# Point and combined changes in an antibody Fv modelled against a bacterial transcriptional regulator

The target was a transcriptional regulator from Elizabethkingia meningoseptica.

Target sequence: MNLNTKLRKLRNLRKISQAEIADTLQVSQTAYNKWEAGTAIPSLNNILKISRFYDIYIEELINEDPIHIFEIIGKRVKLTEKLAYSITKNQNEIIQLIRQQNELLSGILKG

Starting Fv, numbered sequentially along each chain: VH: QVQLVQSGAEVKKPGSSVKVSCKASGYNIEINDLHWVRQAPGQGLEWMGWINPLLETTQYNEKFKGRVTITADKSTSTAYMELSSLRSEDTAVYYCARRENTSLYWGQGTTVTVSS VL: DIQMTQSPSSLSASVGDRVTITCKASQNIDDYLAWYQQKPGKAPKSLISSASTLQSGVPSRFSGSGSGTDFTLTISSLQPEDFATYFCQQGDSSRRTFGQGTKVEIK

Computed backbone of the complex, before any changes:
């Protein structure tokens, strides 16, 4: 799956207009539209912003393997890293985080 | 769902500042834009601005240019809106709201009263 | 700015009536439109997202339709708890704009 198709799918999952995500990324809507149309490629800095906005690894954006996109669509979360960070801060918050996880994360902590 | 809990009501004098907090609770926190919207008594809803906490991107309504500052502290899952140089016309309920799809999901509101 | 014009500004209706509220955008916003219900002293509550998607916990008597510039919120059989003010909101730009509101009064 090409980058332009991934960008369109990720944006549509969030129900964000091109105008709104362009504002979020601090680029013109025209520049963003060209990325989704496949007539321009985002700069590395913009790819980094996109990966942070969607909370995905850069390789998942630039890799043509559609399986990684389905993991993102399923709202797969890096719970282990978030949970470890939350444990050092507040154990009560960890219980709440576990309760909100999907079944893929169900074996780590239980409230 | 993430719940938004705002700080309590405030009474302020003209010319002062107010800082309203908005704490997200629940551990399924998504990285979404957080909006601030106010509603003066008997009036409609007025958009003040928004922040994306991950990208630290902000935009403000030009009506409030120079008076509003929106910030977020990711370590406490708390956003803040500060409105300076308060006027009596700033008396309103101030809402934070997270975006999900096309909709906003609102905190309970914070009443700010500006009177001498 | 995308201006949202709501009509009527207020209406009175009886329990069981069909109520229709309209919202017009000053430019095409596709289906990036939301509807809210607000009761006195309360925060707005989301009813409809993406012009027609009913939100969780919202009774099926509420429905939304439209795309582009013309949108409609319909309450098929008005109930006493539907006494409130209703707002539309465009979500086509990062700056959100809202209709002026429609106050629904029940006798």
């Amino acid at each position: 799956m090409n980058l332009n198709t991934k960008l369109r799918k990720l944006r549509n999952l969030r129900k964000i207009s091109q105008a709104e995500i362009a504002d979020t990324l601090q680029v013109s809507q025209t520049a963003y539209n060209k990325w989704e149309a496949g007539t321009a490629i985002p700069s590395l800095n913009n790819i980094l912003k996109i990966s942070r906005f969607y909370d995905i690894y850069i390789e998942e954006l630039i890799n043509e393997d559609p399986i990684h996109i389905f993991e993102i669509i399923g709202k797969r979360v890096k719970l282990t890293e978030k949970l470890a960070y939350s444990i050092t801060k507040n154990q009560n918050e960890i219980i709440q985080l576990i309760r909100q996880q999907n079944e893929l994360l169900s074996g780590i902590l239980k409230g | 769902q993430v719940q938004l809990v705002q700080s309590g009501a405030e009474v302020k004098k003209p010319g002062s500042s107010v800082k309203v907090s908005c704490k997200a609770s629940g551990y399924n926190i998504e990285i979404n834009d957080l909006h601030w919207v106010r509603q003066a008594p008997g009036q409609g809803l007025e958009w003040m601005g928004w922040i994306n906490p991950l990208l630290e991107t902000t935009q403000y309504n030009e009506k409030f240019k120079g008076r509003v500052t929106i910030t977020a502290d990711k370590s406490t899952s708390t956003a803040y809106m500060e409105l300076s140089s308060l006027r009596s016309e700033d008396t309103a309920v101030y809402y934070c709201a997270r975006r999900e799809n096309t909709s906003l999901y609102w905190g309970q509101g914070t009443t700010v009263t500006v009177s001498s | 700015d995308i201006q949202m014009t709501q009509s009527p500004s207020s209406l009175s209706a009886s329990v069981g009536d069909r109520v229709t509220i309209t919202c017009k955008a000053s430019q095409n916003i596709d289906d990036y439109l939301a509807w809210y219900q607000q009761k006195p002293g309360k925060a707005p509550k989301s009813l409809i997202s993406s012009a027609s998607t009913l939100q969780s916990g919202v009774p099926s008597r509420f429905s939304g339709s439209g795309s582009g510039t013309d949108f409609t919120l319909t309450i098929s059989s008005l109930q006493p708890e539907d006494f409130a003010t209703y707002f539309c909101q465009q979500g086509d730009s990062s700056r959100r704009t809202f209709g002026q509101g429609t106050k629904v009064e029940i006798k």

All structures and effects described here were computed, and none was measured experimentally.

## 1. Light-chain D92Y

Light-chain D92Y was predicted to boost binding, and the mutant became the incumbent. In CDR-L3, Tyr92 kept the backbone hydrogen bond that Asp92 had made to target Ser17 and added packing against target Ser17 and Ala19. Either this packing or the removal of a negative charge may have helped.

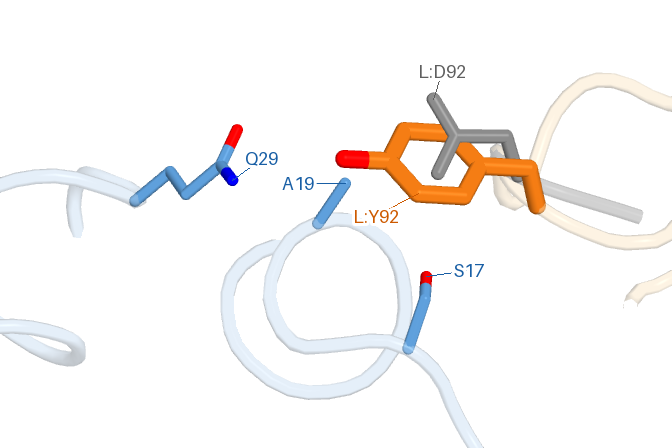
Light-chain D92Y, with the old side chain in gray, the new one in orange and target Ser17, Ala19 and Gln29 in blue. Only one of the repeated predictions is pictured each time, with dashes for its possible hydrogen bonds; some don't hold up in repeat predictions, and the text doesn't count them.

## 2. Heavy-chain N101Q

Heavy-chain N101Q left predicted affinity essentially unchanged and was not kept. Both amides rested against target Lys15 from CDR-H3, so the extra methylene group apparently added little.

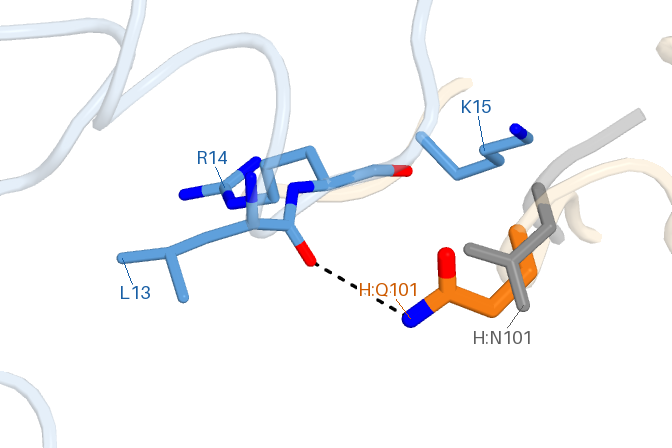
Heavy-chain N101Q with target Leu13, Arg14 and Lys15.

## 3. Heavy-chain L55S

With heavy-chain L55S, the modelled interface deteriorated sharply, and the incumbent stood. Leu55 in CDR-H2 had packed against target Thr24, Lys49, Arg52 and Phe53, whereas the mutant could not be placed reliably. Serine was probably too small and polar for this patch of aromatic and aliphatic carbon.

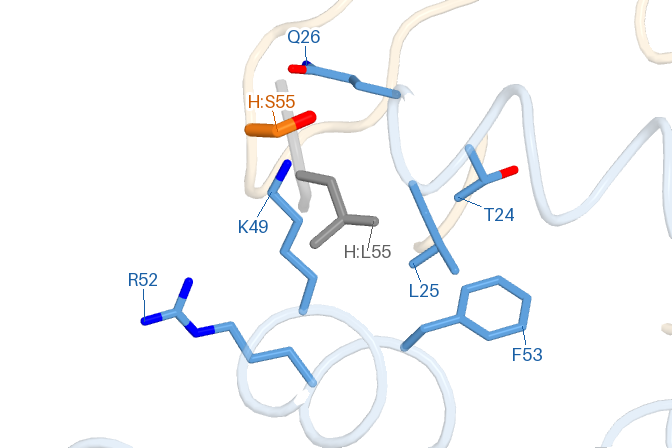
Heavy-chain L55S with target Thr24, Leu25, Gln26, Lys49, Arg52 and Phe53.

## 4. Heavy-chain N52M and light-chain Y32F/Y92L

Heavy-chain N52M with light-chain Y32F/Y92L was computed to be about neutral and was set aside. The Fv adopted a different pose, in which heavy-chain residue 52 traded target Thr24 for Glu60. In CDR-L1, Phe32 had no consistent partner, whereas Tyr32 had covered target Lys15, Ile16 and Ser17. Light-chain Leu92 left target Ser17 and Ala19 and only grazed target Tyr57. The tie therefore said little about these changes at the original site.

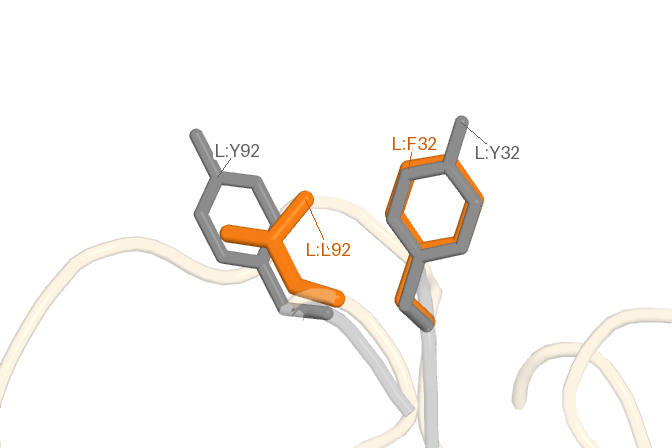
Light-chain Y32F/Y92L, with the old binder superimposed on the new pose.

## 5. Heavy-chain D33F/W50Y/T102E

Predicted affinity decreased steeply with heavy-chain D33F/W50Y/T102E, which was discarded. In the incumbent heavy chain, Asp33 had lain near the like-charged target Glu20, Trp50 against target Thr24, and Thr102 against target Lys15. The mutant yielded no dependable complex, and no single change could be blamed.

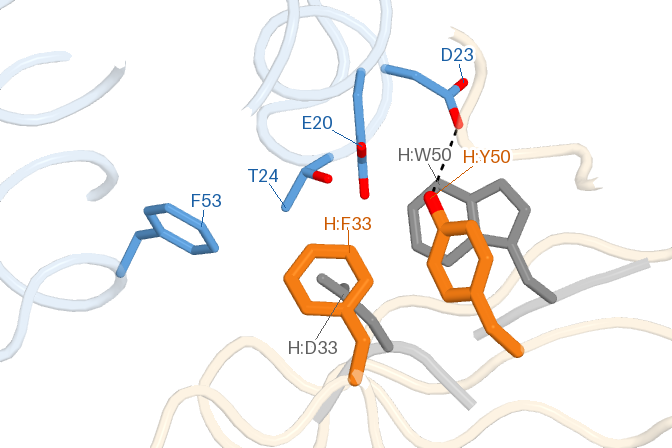
Heavy-chain D33F/W50Y with target Glu20, Asp23, Thr24 and Phe53.

## 6. Heavy-chain T57K/E100Q/T102G

The heavy-chain T57K/E100Q/T102G mutant was predicted to bind far more weakly and was dropped. Thr57 had touched target Gln26 and Thr102 target Lys15, while Glu100 had no lasting contact. Losing the threonine packing may have mattered, but the mutant's position was too uncertain to tell.

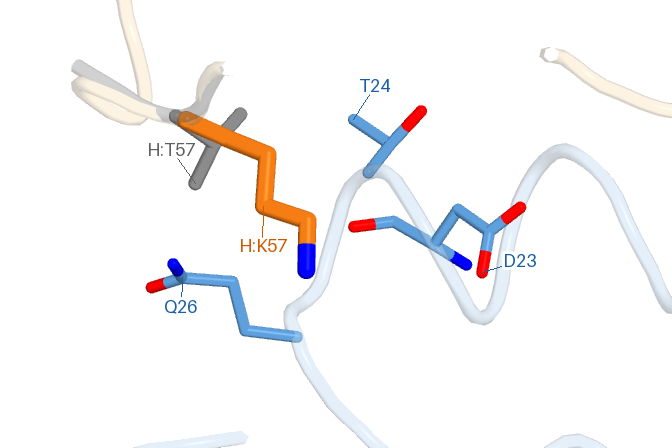
Heavy-chain T57K, overlaid on the earlier pose, with target Asp23, Thr24 and Gln26.

## 7. Light-chain G91Y

Light-chain G91Y was computed to be highly unfavorable, so the incumbent remained. Gly91 in CDR-L3 had only brushed target Glu20, yet the mutant had no well-defined binding mode. A bulky ring may have crowded neighboring binder residues or reshaped the loop.

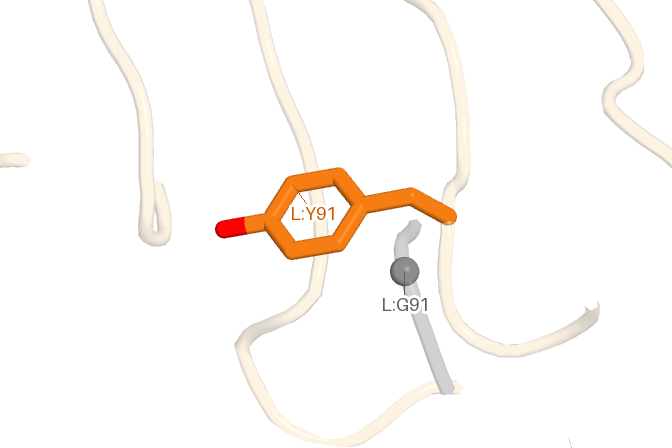
Close-up of light-chain G91Y.

## 8. Heavy-chain T57S/R99E and light-chain S50I

Combining heavy-chain T57S/R99E with light-chain S50I was predicted to diminish binding greatly, and none of the changes was kept. Arg99 in CDR-H3 had formed a salt bridge with target Glu20 and packed against target Ile16, though near the positive target Arg14. Heavy-chain Thr57 had met target Gln26, and light-chain Ser50 had skimmed target Lys15. No reliable complex emerged. Charge reversal opposite Glu20 was a plausible cause, but it was not tested alone.

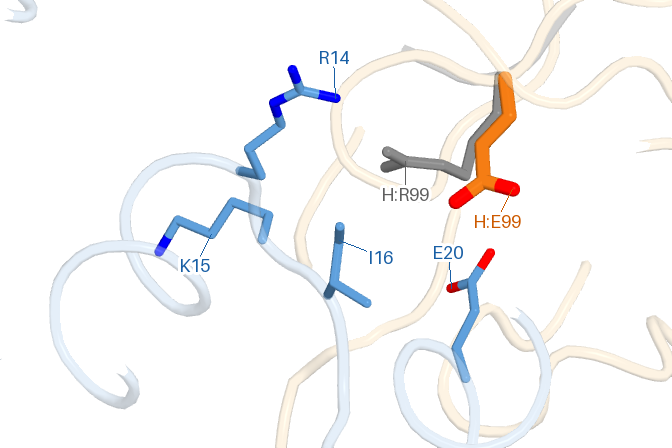
Heavy-chain R99E, overlaid on the earlier pose, with target Arg14, Lys15, Ile16 and Glu20.

## 9. Heavy-chain T57S

On its own, heavy-chain T57S decreased predicted affinity and was rejected. Ser57 in CDR-H2 kept the packing against target Gln26 and even hydrogen-bonded to the backbone of target Thr24. The contacts did not explain the decline, although threonine's methyl group may have steadied the loop.

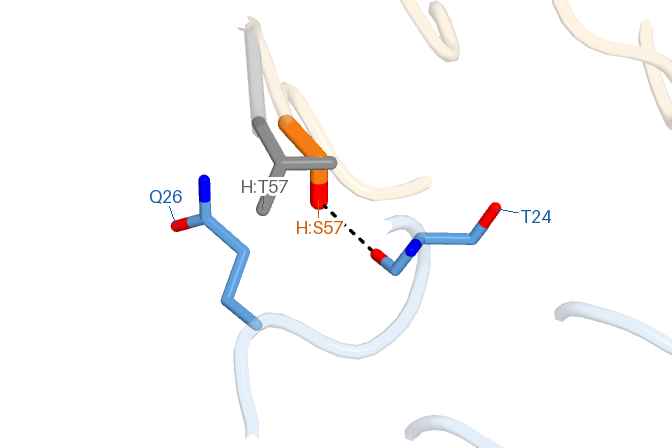
Heavy-chain T57S with target Thr24 and Gln26.

## 10. Light-chain R95P

The modelled interface deteriorated with light-chain R95P, and Arg95 was retained. Neither residue consistently reached the target, but heavy-chain Leu55 lost its packing against target Thr24, as did light-chain Ser94 against target Asp23. Proline may have acted indirectly by constraining the CDR-L3 backbone.

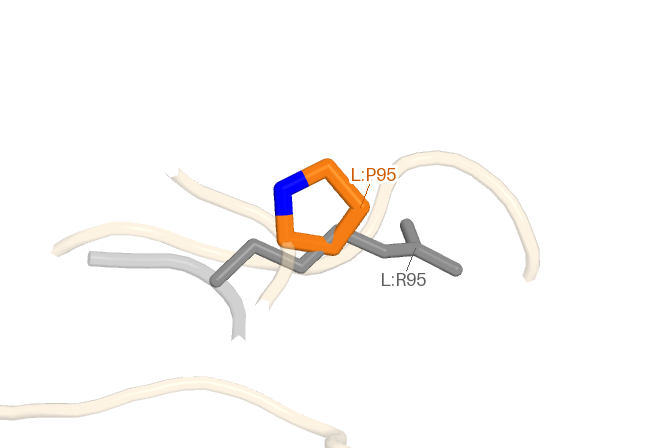
Close-up of light-chain R95P.

## 11. Heavy-chain N101D and light-chain G91R/S94R

Heavy-chain N101D with light-chain G91R/S94R was computed to be strongly unfavorable and was not carried forward. Light-chain Ser94 had hydrogen-bonded to target Asp23, light-chain Gly91 had grazed target Glu20, and heavy-chain Asn101 had leaned on target Lys15. The new charges looked complementary, yet the mutant found no convincing placement. The arginines may have been too large, although the changes were not separated.

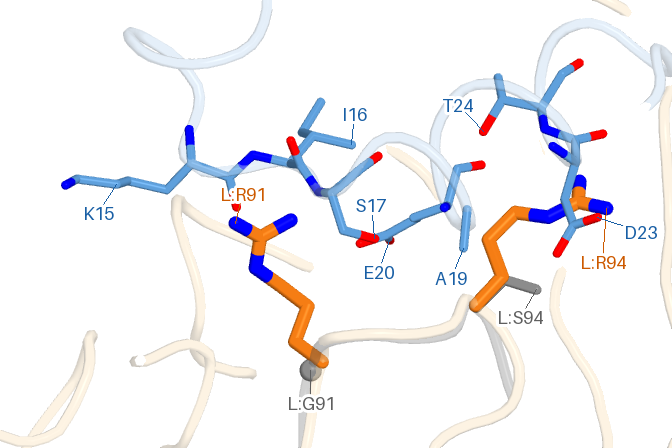
Light-chain G91R/S94R, overlaid on the earlier pose, with target Lys15, Ile16, Ser17, Ala19, Glu20, Asp23 and Thr24.

## 12. Light-chain D31E

Light-chain D31E was predicted to diminish binding, leaving the incumbent in place. Asp31 in CDR-L1 had made marginal contact with target Lys15, which Glu31 did not maintain. The pose shifted, adding hydrogen bonds from light-chain Tyr32 to target Arg11 and from heavy-chain Thr102 to the target Lys15 backbone. These gains left the decline unexplained.

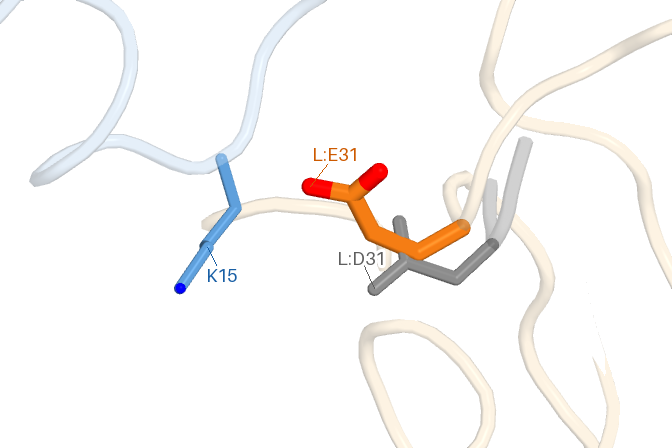
Light-chain D31E with target Lys15.

## 13. Light-chain G91S

The light-chain G91S mutant was predicted to bind more tightly and became the incumbent. Like glycine, Ser91 made only glancing contact with target Glu20. Heavy-chain Arg99 no longer lay close to target Arg14, but that had also been true of unfavorable mutants 9 and 10. The contacts thus offered no clear cause; serine may have stiffened the loop without the bulk of tyrosine or arginine.

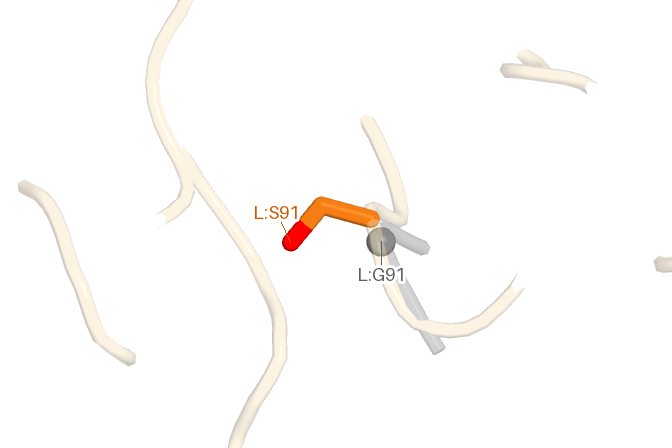
Close-up of light-chain G91S.

## 14. Heavy-chain I31E/N52E and light-chain R96Y

Heavy-chain I31E/N52E with light-chain R96Y greatly decreased predicted affinity and was discarded. Light-chain Arg96 had formed a salt bridge with target Glu20, heavy-chain Asn52 had packed against target Thr24, and heavy-chain Ile31 had lacked a regular partner. The mutant could not be positioned with confidence. Adding two acids while removing a base may have made the Fv too negative for target Glu20 and Asp23.

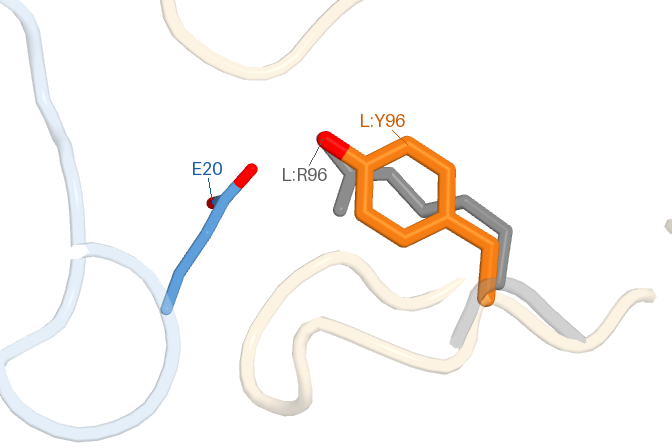
Light-chain R96Y, overlaid on the earlier pose, with target Glu20.

## 15. Heavy-chain D33S/N52E and light-chain R96Y

Predicted affinity increased with heavy-chain D33S/N52E and light-chain R96Y, and this mutant became the incumbent. Ser33 in CDR-H1 removed a negative charge beside target Glu20, while light-chain Tyr96 replaced the salt bridge to that residue with a hydrogen bond and packing. Heavy-chain Glu52 reached target Phe53 as well as Thr24. Elsewhere, heavy-chain Gln59 gained a hydrogen bond to target Asp23, and light-chain Tyr92 lost its packing against target Ser17.

Mutant 14 differed only in carrying I31E instead of D33S. Relief of repulsion at Glu20 may therefore have made the shared changes acceptable, although the absence of I31E could also have mattered.

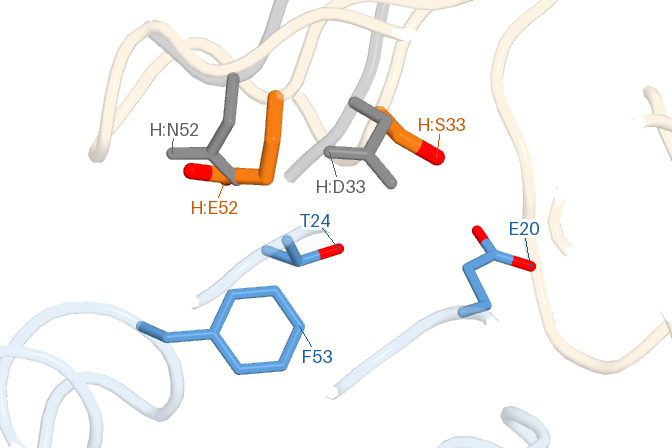
Heavy-chain D33S/N52E with target Glu20, Thr24 and Phe53.

## 16. Light-chain Y92H

Light-chain Y92H made no appreciable difference to predicted binding, and Tyr92 stayed. Both residues formed the backbone hydrogen bond to target Ser17, a contact that did not require the tyrosine ring.

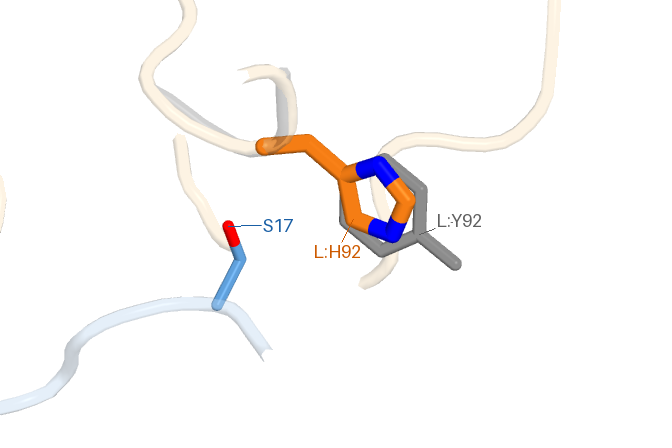
Light-chain Y92H with target Ser17.

## The resulting design and what the predictions favored

Mutant 15 was the best overall, carrying heavy-chain D33S/N52E and light-chain G91S/D92Y/R96Y. It was predicted to bind far more tightly than the starting Fv, with moderate confidence in the modelled interface.

Final sequence: VH: QVQLVQSGAEVKKPGSSVKVSCKASGYNIEINSLHWVRQAPGQGLEWMGWIEPLLETTQYNEKFKGRVTITADKSTSTAYMELSSLRSEDTAVYYCARRENTSLYWGQGTTVTVSS VL: DIQMTQSPSSLSASVGDRVTITCKASQNIDDYLAWYQQKPGKAPKSLISSASTLQSGVPSRFSGSGSGTDFTLTISSLQPEDFATYFCQQSYSSRYTFGQGTKVEIK

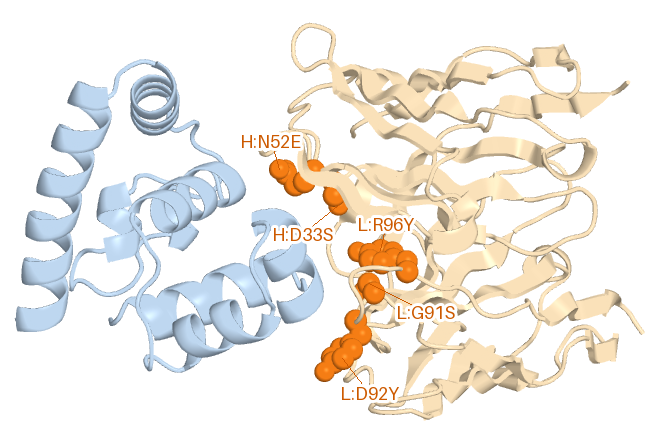
The whole final complex, with the target in pale blue, the binder in pale orange and side chains differing from the start as orange spheres.

The predictions favored surrounding target Glu20 with a salt-bridging arginine at heavy-chain 99, a hydrogen-bonding tyrosine at light-chain 96 and a small neutral residue at heavy-chain 33, though the latter two were tested only in combination. On the target surface around Thr24 and Phe53, they favored hydrophobic Leu55 and branched Thr57 in the heavy chain, with Trp50, Glu52 and Leu54 packing alongside. Polar heavy-chain Gln59 and light-chain Ser94 held target Asp23. Light-chain Tyr32 covered target Lys15 to Ser17, and light-chain Asp31 paired with that lysine. Serine was preferred at light-chain 91, and either tyrosine or histidine served at 92.

The predictions disfavored serine at heavy-chain 55 or 57 and, in the light chain, bulk at 91, proline at 95 and a longer acid at 31. Less directly, the combined mutants argued against accumulating negative charge opposite target Glu20.